Fitting a minibinder to the tail fibre assembly protein gpK

A methionine, with its long, flexible, nonpolar side chain, lies in the middle of a helical surface flanked by acids and glutamines. That surface belongs to our target, the virus tail fibre assembly protein lambda gpK, from an unclassified Enterobacter.

The target sequence is: MRIYYSATSGGFYPDFLKDNYNNVGGGWPADAVEITQRWYEYLLNAQAEGQIIVPNEYGQPVLADAALPTHDDLLRAAEQKRQKFIDDAMQSIGVIQLKQMNGRKISDDEAVKVNAVLDCIERLEALDLSAAPDIEWPEVPGNVA

The starting minibinder, 78 residues long, is: SEDEEEQLAFEAQMGLSPEEAVVENRYRSLVAWVATLKARRRAERDGDEEGLRRANRDSLRAFRRYERAVRRAERAAQ

Computed backbone of the complex, before any changes:
């Protein structure tokens, strides 16, 4: 069985289906390049293991590693993580904040926790996120239950 | 409200997409609420009783704005 690859569609086309593509619409790709069945099976096995199949400059299917995140992708992920850490830290003192907003006294232990949260947030705000992925994330005062 | 109109005007001036605007508004409101807690800590450290009362009032207002920002984000996610 002969196998064809289209760089344009990214698809593989067995030769016995060629008449079906021409007869029922959806044409046979004009850029189809023949490959061996052994090469086809090799590509599929590698794809199952996490590699991707891409065209080379001749339109032939070859393997490549999955695309790496760009620096912009890493920066956006770091910003989202910082936002989540600040949000989690504030949630950890939500009940204490309700007490303070309503003029109720808080314990010394509660006051220590509020200050620890604010210290953590100040460390988070001081991070240089442009250094992603090499960021030393502070430990966020826990939502321990 | 005037707060919502001000935020929408800021978002339009900055050219934010609807999705970007929701994320930006939630984050900015959280930061504003944190700032009131920092002001409370300073007032406590300085023994500033009037400053403490002011910081608590500001914190309640900032918390309400944060709640509205969260609800806006929840509606956008539906």
């Amino acid at each position: 069985m002969r196998i064809y690859y289209s760089a344009t569609s990214g698809g593989f086309y067995p030769d016995f289906l060629k008449d079906n593509y021409n007869n029922v619409g959806g044409g046979w790709p004009a850029d189809a390049v023949e490959i061996t069945q052994r090469w086809y099976e090799y590509l599929l096995n590698a794809q199952a293991e996490g590699q991707i199949i891409v065209p080379n400059e001749y339109g032939q299917p070859v393997l490549a590693d999955a695309a790496l995140p760009t620096h912009d992708d890493l920066l956006r992920a770091a910003e989202q993580k910082r936002q989540k850490f600040i949000d989690d830290a504030m949630q950890s003192i939500g009940v204490i904040q309700l007490k303070q907003m309503n003029g109720r006294k808080i314990s010394d232990d509660e006051a220590v926790k509020v200050n620890a949260v604010l210290d953590c947030i100040e460390r988070l705000e001081a991070l240089d996120l442009s250094a992603a992925p090499d960021i030393e994330w502070p430990e966020v005062p826990g939502n321990v239950a | 409200s005037e707060d919502e109109e001000e935020q929408l005007a800021f978002e339009a001036q900055m050219g934010l997409s609807p999705e970007e605007a929701v994320v930006e508004n939630r984050y900015r409101s959280l930061v504003a609420w944190v700032a009131t807690l920092k002001a409370r800590r300073r007032a406590e450290r300085d023994g500033d009783e009037e400053g403490l009362r002011r910081a608590n009032r500001d914190s309640l207002r900032a918390f309400r704005r944060y709640e509205r920002a969260v609800r806006r984000a929840e509606r956008a996610a539906q």

Every structure and binding verdict here is a prediction from a modelled interface, not a measurement.

That methionine is the target's Met90. The binder lays helix 2 across it, while helix 3 reaches the target's Met101. Each variant makes its swaps in the binder, starting from the best design so far.

1. Leu30, on helix 2, rests against the target's Ile86, Asp87 and Met90. If the design acquires Leu30→Tyr, which way does predicted binding move? Downward, so leucine stays. The variant has no reliable modelled placement, but a plausible reason is that tyrosine's ring is too bulky for this spot.

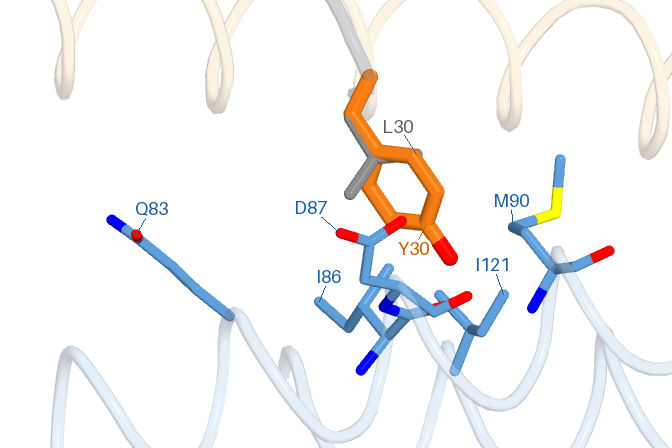
Leu30→Tyr, overlaid on the earlier pose, with the old side chain gray, the new one orange and target residues including Ile86, Asp87 and Met90 blue. These views use one predicted model apiece and draw its polar contacts as dashes; the description keeps to bonds found in a majority of the models.

2. On the same helix, Tyr27 touches the target's Gln83, and Trp33 its Met90. Is a variant with Tyr27→Ala and Trp33→Phe predicted to bind less well than the starting design? Yes, less well, and neither swap is kept. No dependable complex emerges. Both side chains shrink and may give up useful packing, but we cannot say which matters.

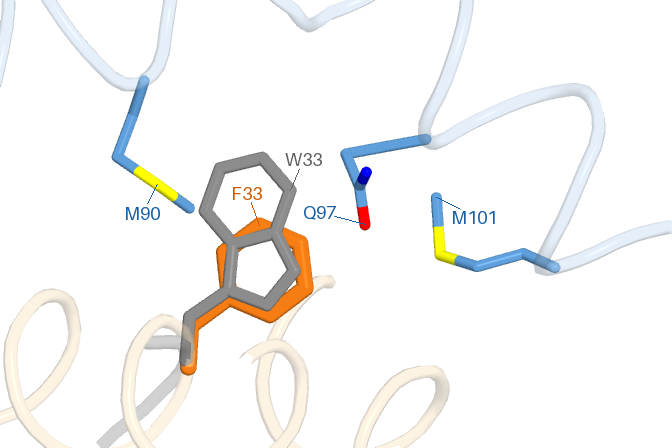
Trp33→Phe, overlaid on the earlier pose, with target Met90, Gln97 and Met101.

3. Farther along helix 2, Arg40 hydrogen-bonds to the target's Gln97 and Gln100, while Arg41 lies against its Leu118 and forms salt bridges with Asp119 and Glu122. Is Arg40→Tyr with Arg41→Phe likely to gain or lose affinity? The prediction is a loss, so both arginines stay. The binder's placement becomes uncertain, perhaps because the two rings cannot replace so much polar bonding at once.

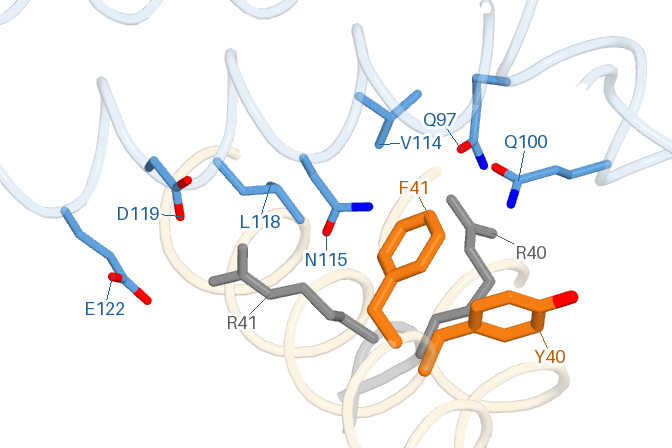
Arg40→Tyr and Arg41→Phe near target Gln97, Gln100, Leu118, Asp119 and Glu122.

4. Ser17 sits in a binder loop, without lasting contact with the target. Is complex formation favoured or disfavoured by Ser17→Thr? Favoured, in the model, making this the best design so far. Threonine makes no lasting contact either. Elsewhere, the binder's Trp33 picks up the target's Met101 as Leu60 eases off it, but the contacts do not explain the gain.

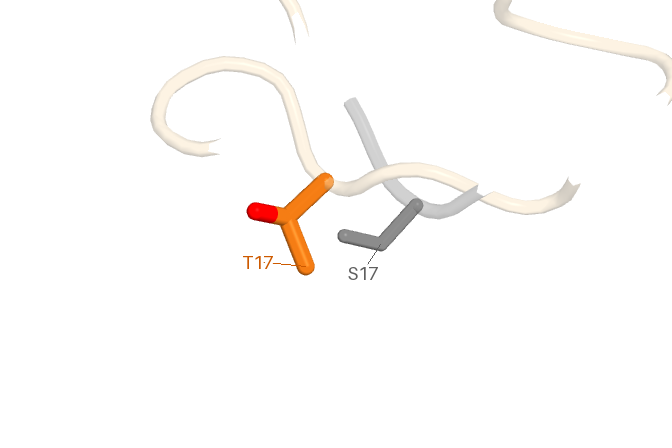
Ser17→Thr, with no target residue near enough to draw.

5. Tyr27 still meets the target's Gln83, and Arg41 its Leu118, Asp119 and Glu122. Would Tyr27→His with Arg41→Glu help or hurt the interaction? They are predicted to hurt it badly, and are dropped. There is no trustworthy structure to inspect. Glutamate facing two target acids probably brings repulsion, though the histidine may share the blame.

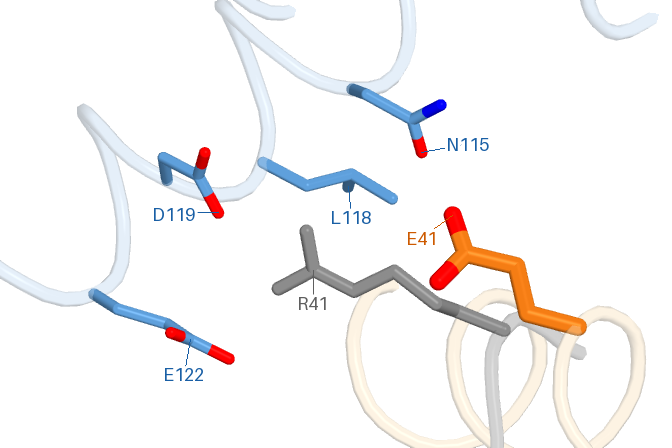
Arg41→Glu beside target Asn115, Leu118, Asp119 and Glu122.

6. Phe63, on helix 3, nestles against the target's Leu98 and Met101. Suppose we make Phe63→His: where does predicted binding go? Steeply downward, so phenylalanine remains. The model settles on no convincing arrangement. A smaller, more polar ring presumably suits these greasy neighbours poorly.

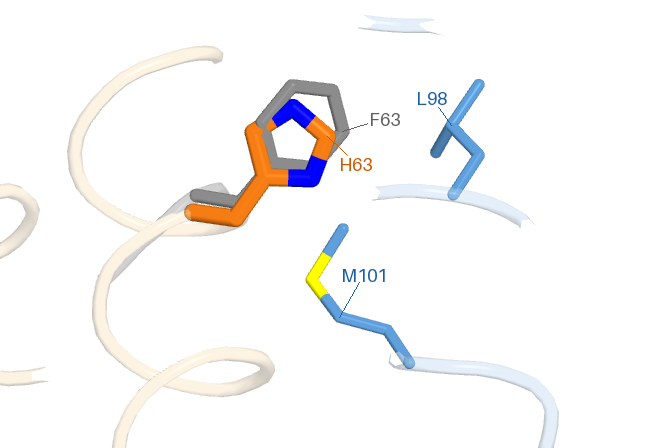
Phe63→His beside target Leu98 and Met101.

7. Arg26, on helix 2, forms a salt bridge with the target's Asp87. Should we expect the Arg26→Asn variant to bind less well? Yes, predicted binding falls, and arginine stays. Asparagine only grazes the target's Gln83. New hydrogen bonds, from binder Tyr27 to target Arg82 and from binder Asn56 to the backbone of target Gln100, apparently fail to repay the lost charge pair.

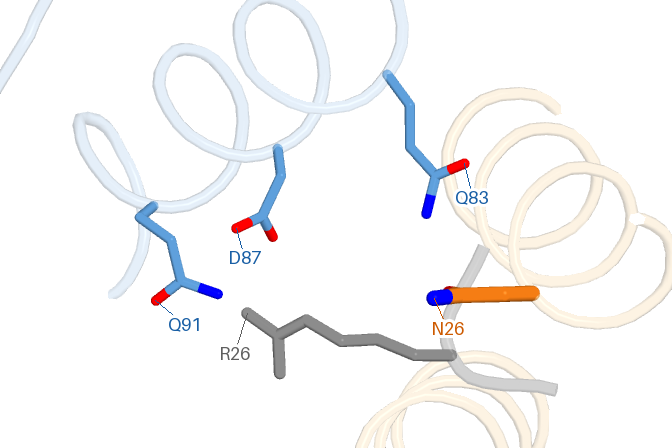
Arg26→Asn with target Gln83, Asp87 and Gln91.

8. Tyr27 leans on the target's Gln83, while Leu60, on helix 3, just brushes its Met101. Does Tyr27→Arg with Leu60→Val stand to gain or lose affinity? It is predicted to gain, and becomes the best design so far. Arginine keeps the Gln83 contact, and valine settles against Met101 as the binder's Trp33 leaves it. The compact valine may fit better, but neither swap is tested alone.

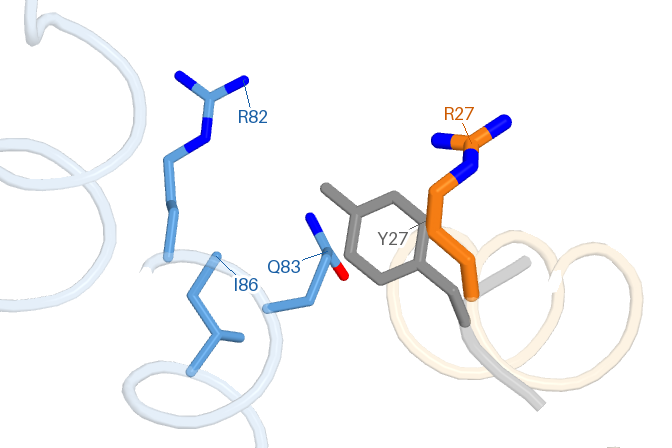
Tyr27→Arg with target Arg82, Gln83 and Ile86.

9. On helix 3, Ser59 now scarcely reaches the target's Met101, while Val60 sits against it. Do Ser59→Ile and Val60→Tyr favour or disfavour the complex? They strongly disfavour it in the model, and are discarded. Both newcomers contact Met101, and binder Tyr66 gains a hydrogen bond to target Gln91, yet binder Arg40 loses its hold on target Gln97 and Gln100. The added bulk may buy packing at the expense of the neighbouring fit.

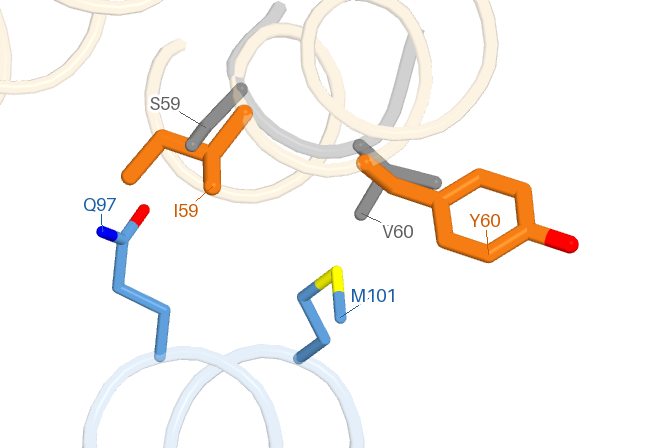
Ser59→Ile and Val60→Tyr with target Gln97 and Met101.

10. Leu30 still lies among the target's Ile86, Asp87 and Met90. Would Leu30→Tyr help or hurt in the present background? It is predicted to hurt severely, so leucine is retained. Again no credible placement appears, which strengthens the inference that space here is tight.

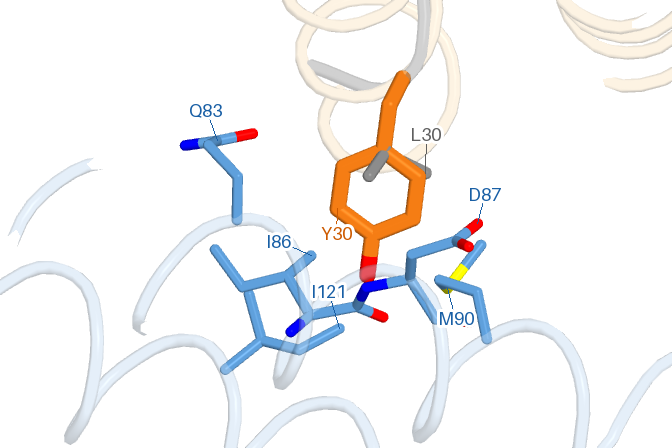
Leu30→Tyr, overlaid on the earlier pose, among target Ile86, Asp87, Met90 and Ile121.

11. Leu37, on helix 2, touches the target's Met90, Gln97 and Leu118, and Arg41 pairs with its Asp119 and Glu122. With Leu37→Gln and Arg41→Tyr, which way would predicted binding move? Probably nowhere, and the swaps are not adopted. Gln37 hydrogen-bonds to target Gln100 and keeps Leu118, while Tyr41 skims target Asn115. The whole binder shifts, bringing its Arg27 against target Glu125 and near the like-charged Arg82. This different seating may offset the lost salt bridges.

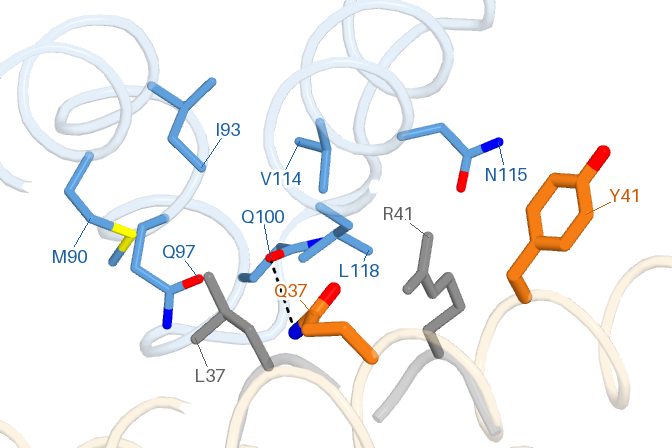
Leu37→Gln and Arg41→Tyr with target Met90, Gln97, Gln100, Asn115 and Leu118.

12. Val34, on helix 2, contacts the target's Met90 and Ile121, and Arg40 bonds to its Gln97 and Gln100. Is affinity likely to rise or fall with Val34→Ile and Arg40→His? Neither: it is expected to hold, and the best design so far stands. Isoleucine keeps valine's partners, histidine finds no steady one, and binder Leu37 slips off Met90 and Gln97. The binder's Trp33 now hydrogen-bonds to Gln97, and its Phe63 meets target Gly94 and Gln97, perhaps in compensation.

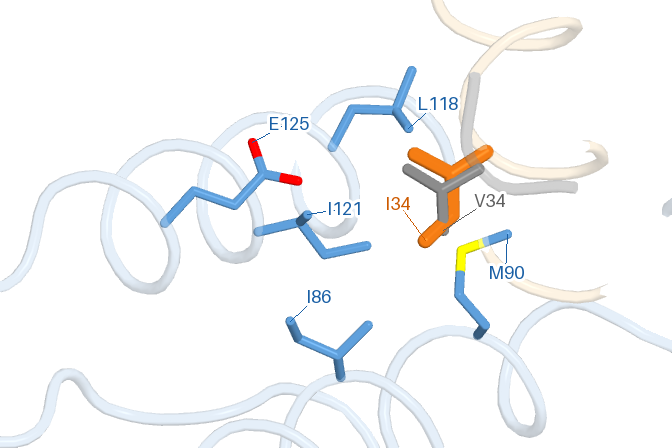
Val34→Ile with target Ile86, Met90, Leu118 and Ile121.

13. Ser59 makes only glancing contact with the target's Met101. Is complex formation favoured or disfavoured by Ser59→Asn? Strongly favoured, by prediction, and this becomes the best design so far. Asparagine hydrogen-bonds to the target's Gln97. The binder's Trp33 bonds to that glutamine too, and Phe63 presses against it, while Leu37 and Arg40 release it. Binder Tyr66 also closes on target Asp87. The longer amide side chain probably reaches a partner that serine cannot, helping to organize the contacts around Gln97.

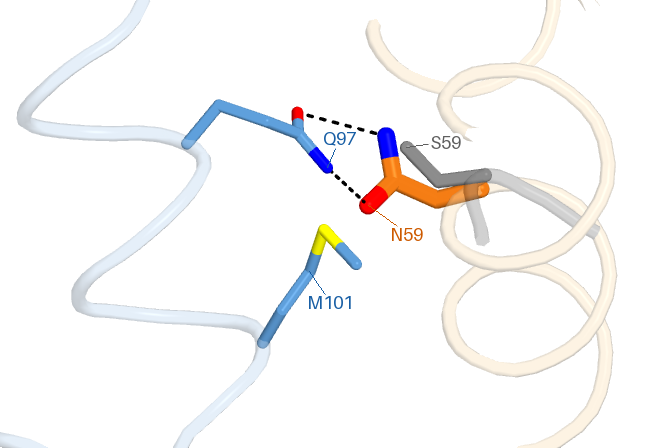
Ser59→Asn with target Gln97 and Met101.

14. Arg40 retains a hydrogen bond to the target's Gln100, and Val60 rests on its Met101. Would Arg40→Ile with Val60→Glu help or hurt? The computed interaction suffers greatly, so neither is carried forward. The binder cannot be placed with confidence. Isoleucine's side chain cannot hydrogen-bond, and glutamate puts charge beside methionine, so either could be costly.

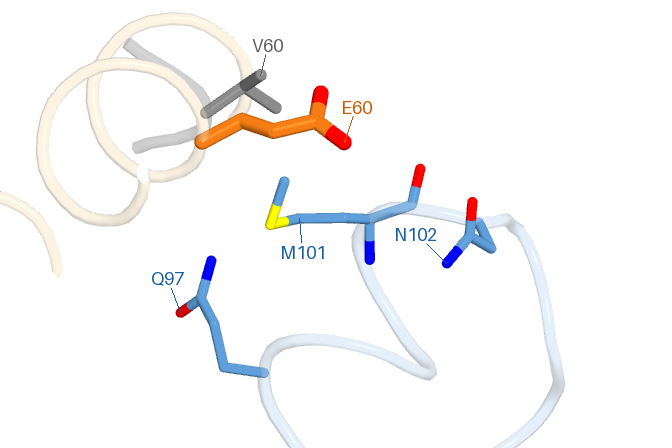
Val60→Glu, overlaid on the earlier pose, with target Gln97, Met101 and Asn102.

15. Now take Val60→Glu alone, at that same contact with the target's Met101. Is this variant predicted to bind less well than the best design so far? Yes, far less well, and valine stays. Again there is no reliable complex. Glutamate is enough to cause a large drop, probably because a carboxylate is expensive to bury against a nonpolar side chain.

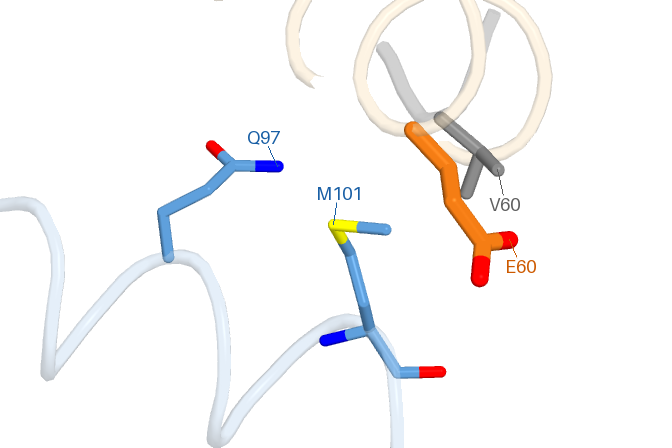
Val60→Glu, overlaid on the earlier pose, beside target Gln97 and Met101.

16. Arg64, on helix 3, lies at the very edge of the target's Met101. Is Arg64→Lys likely to gain or lose affinity? Neither: predicted affinity holds, and arginine is left in place. Lysine touches Met101 just as lightly, so exchanging one positive side chain for another probably matters little at this fringe.

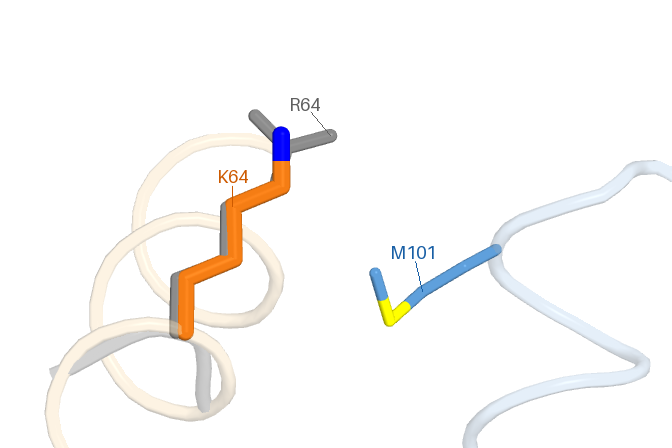
Arg64→Lys near target Met101.

The best design overall is variant 13, carrying Ser17→Thr, Tyr27→Arg, Ser59→Asn and Leu60→Val. Its interface is modelled with confidence, and it is predicted to bind far better than the start.

Its sequence is: SEDEEEQLAFEAQMGLTPEEAVVENRRRSLVAWVATLKARRRAERDGDEEGLRRANRDNVRAFRRYERAVRRAERAAQ

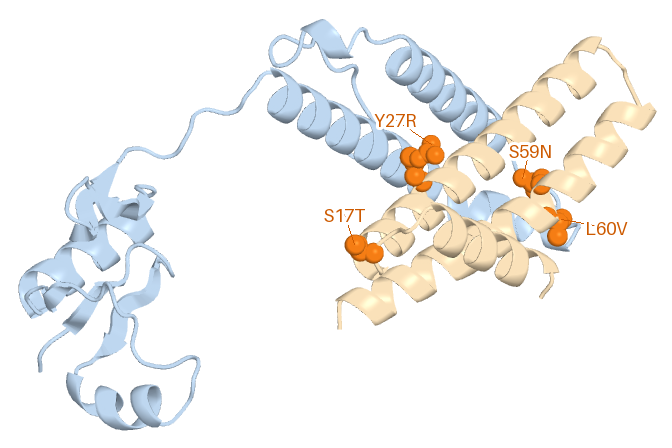
The final complex, with the target pale blue, the binder pale orange and the side chains changed from the start as orange spheres.

What, then, does this target want? The predictions favour a nonpolar stripe on binder helix 2, with Leu30, Trp33, Val34 and Leu37 covering the target's Met90 and nearby Ile86, Leu118 and Ile121. Around it they favour positive side chains facing the target's acids: Arg26 for Asp87, and Arg41 for Asp119 and Glu122. Binder Lys38 also pairs with target Glu125, and Tyr66 bonds to target Asp87 and Gln91, though neither is varied here. On helix 3, they favour asparagine at 59 to hydrogen-bond with the target's Gln97, a compact nonpolar residue at 60 against its Met101, and phenylalanine at 63 against its Leu98 and Met101.

They disfavour tyrosine at binder position 30, asparagine at 26, glutamate at 60 and histidine at 63. Paired swaps also warn, less certainly, against an acid at 41 and against enlarging 59 and 60 together.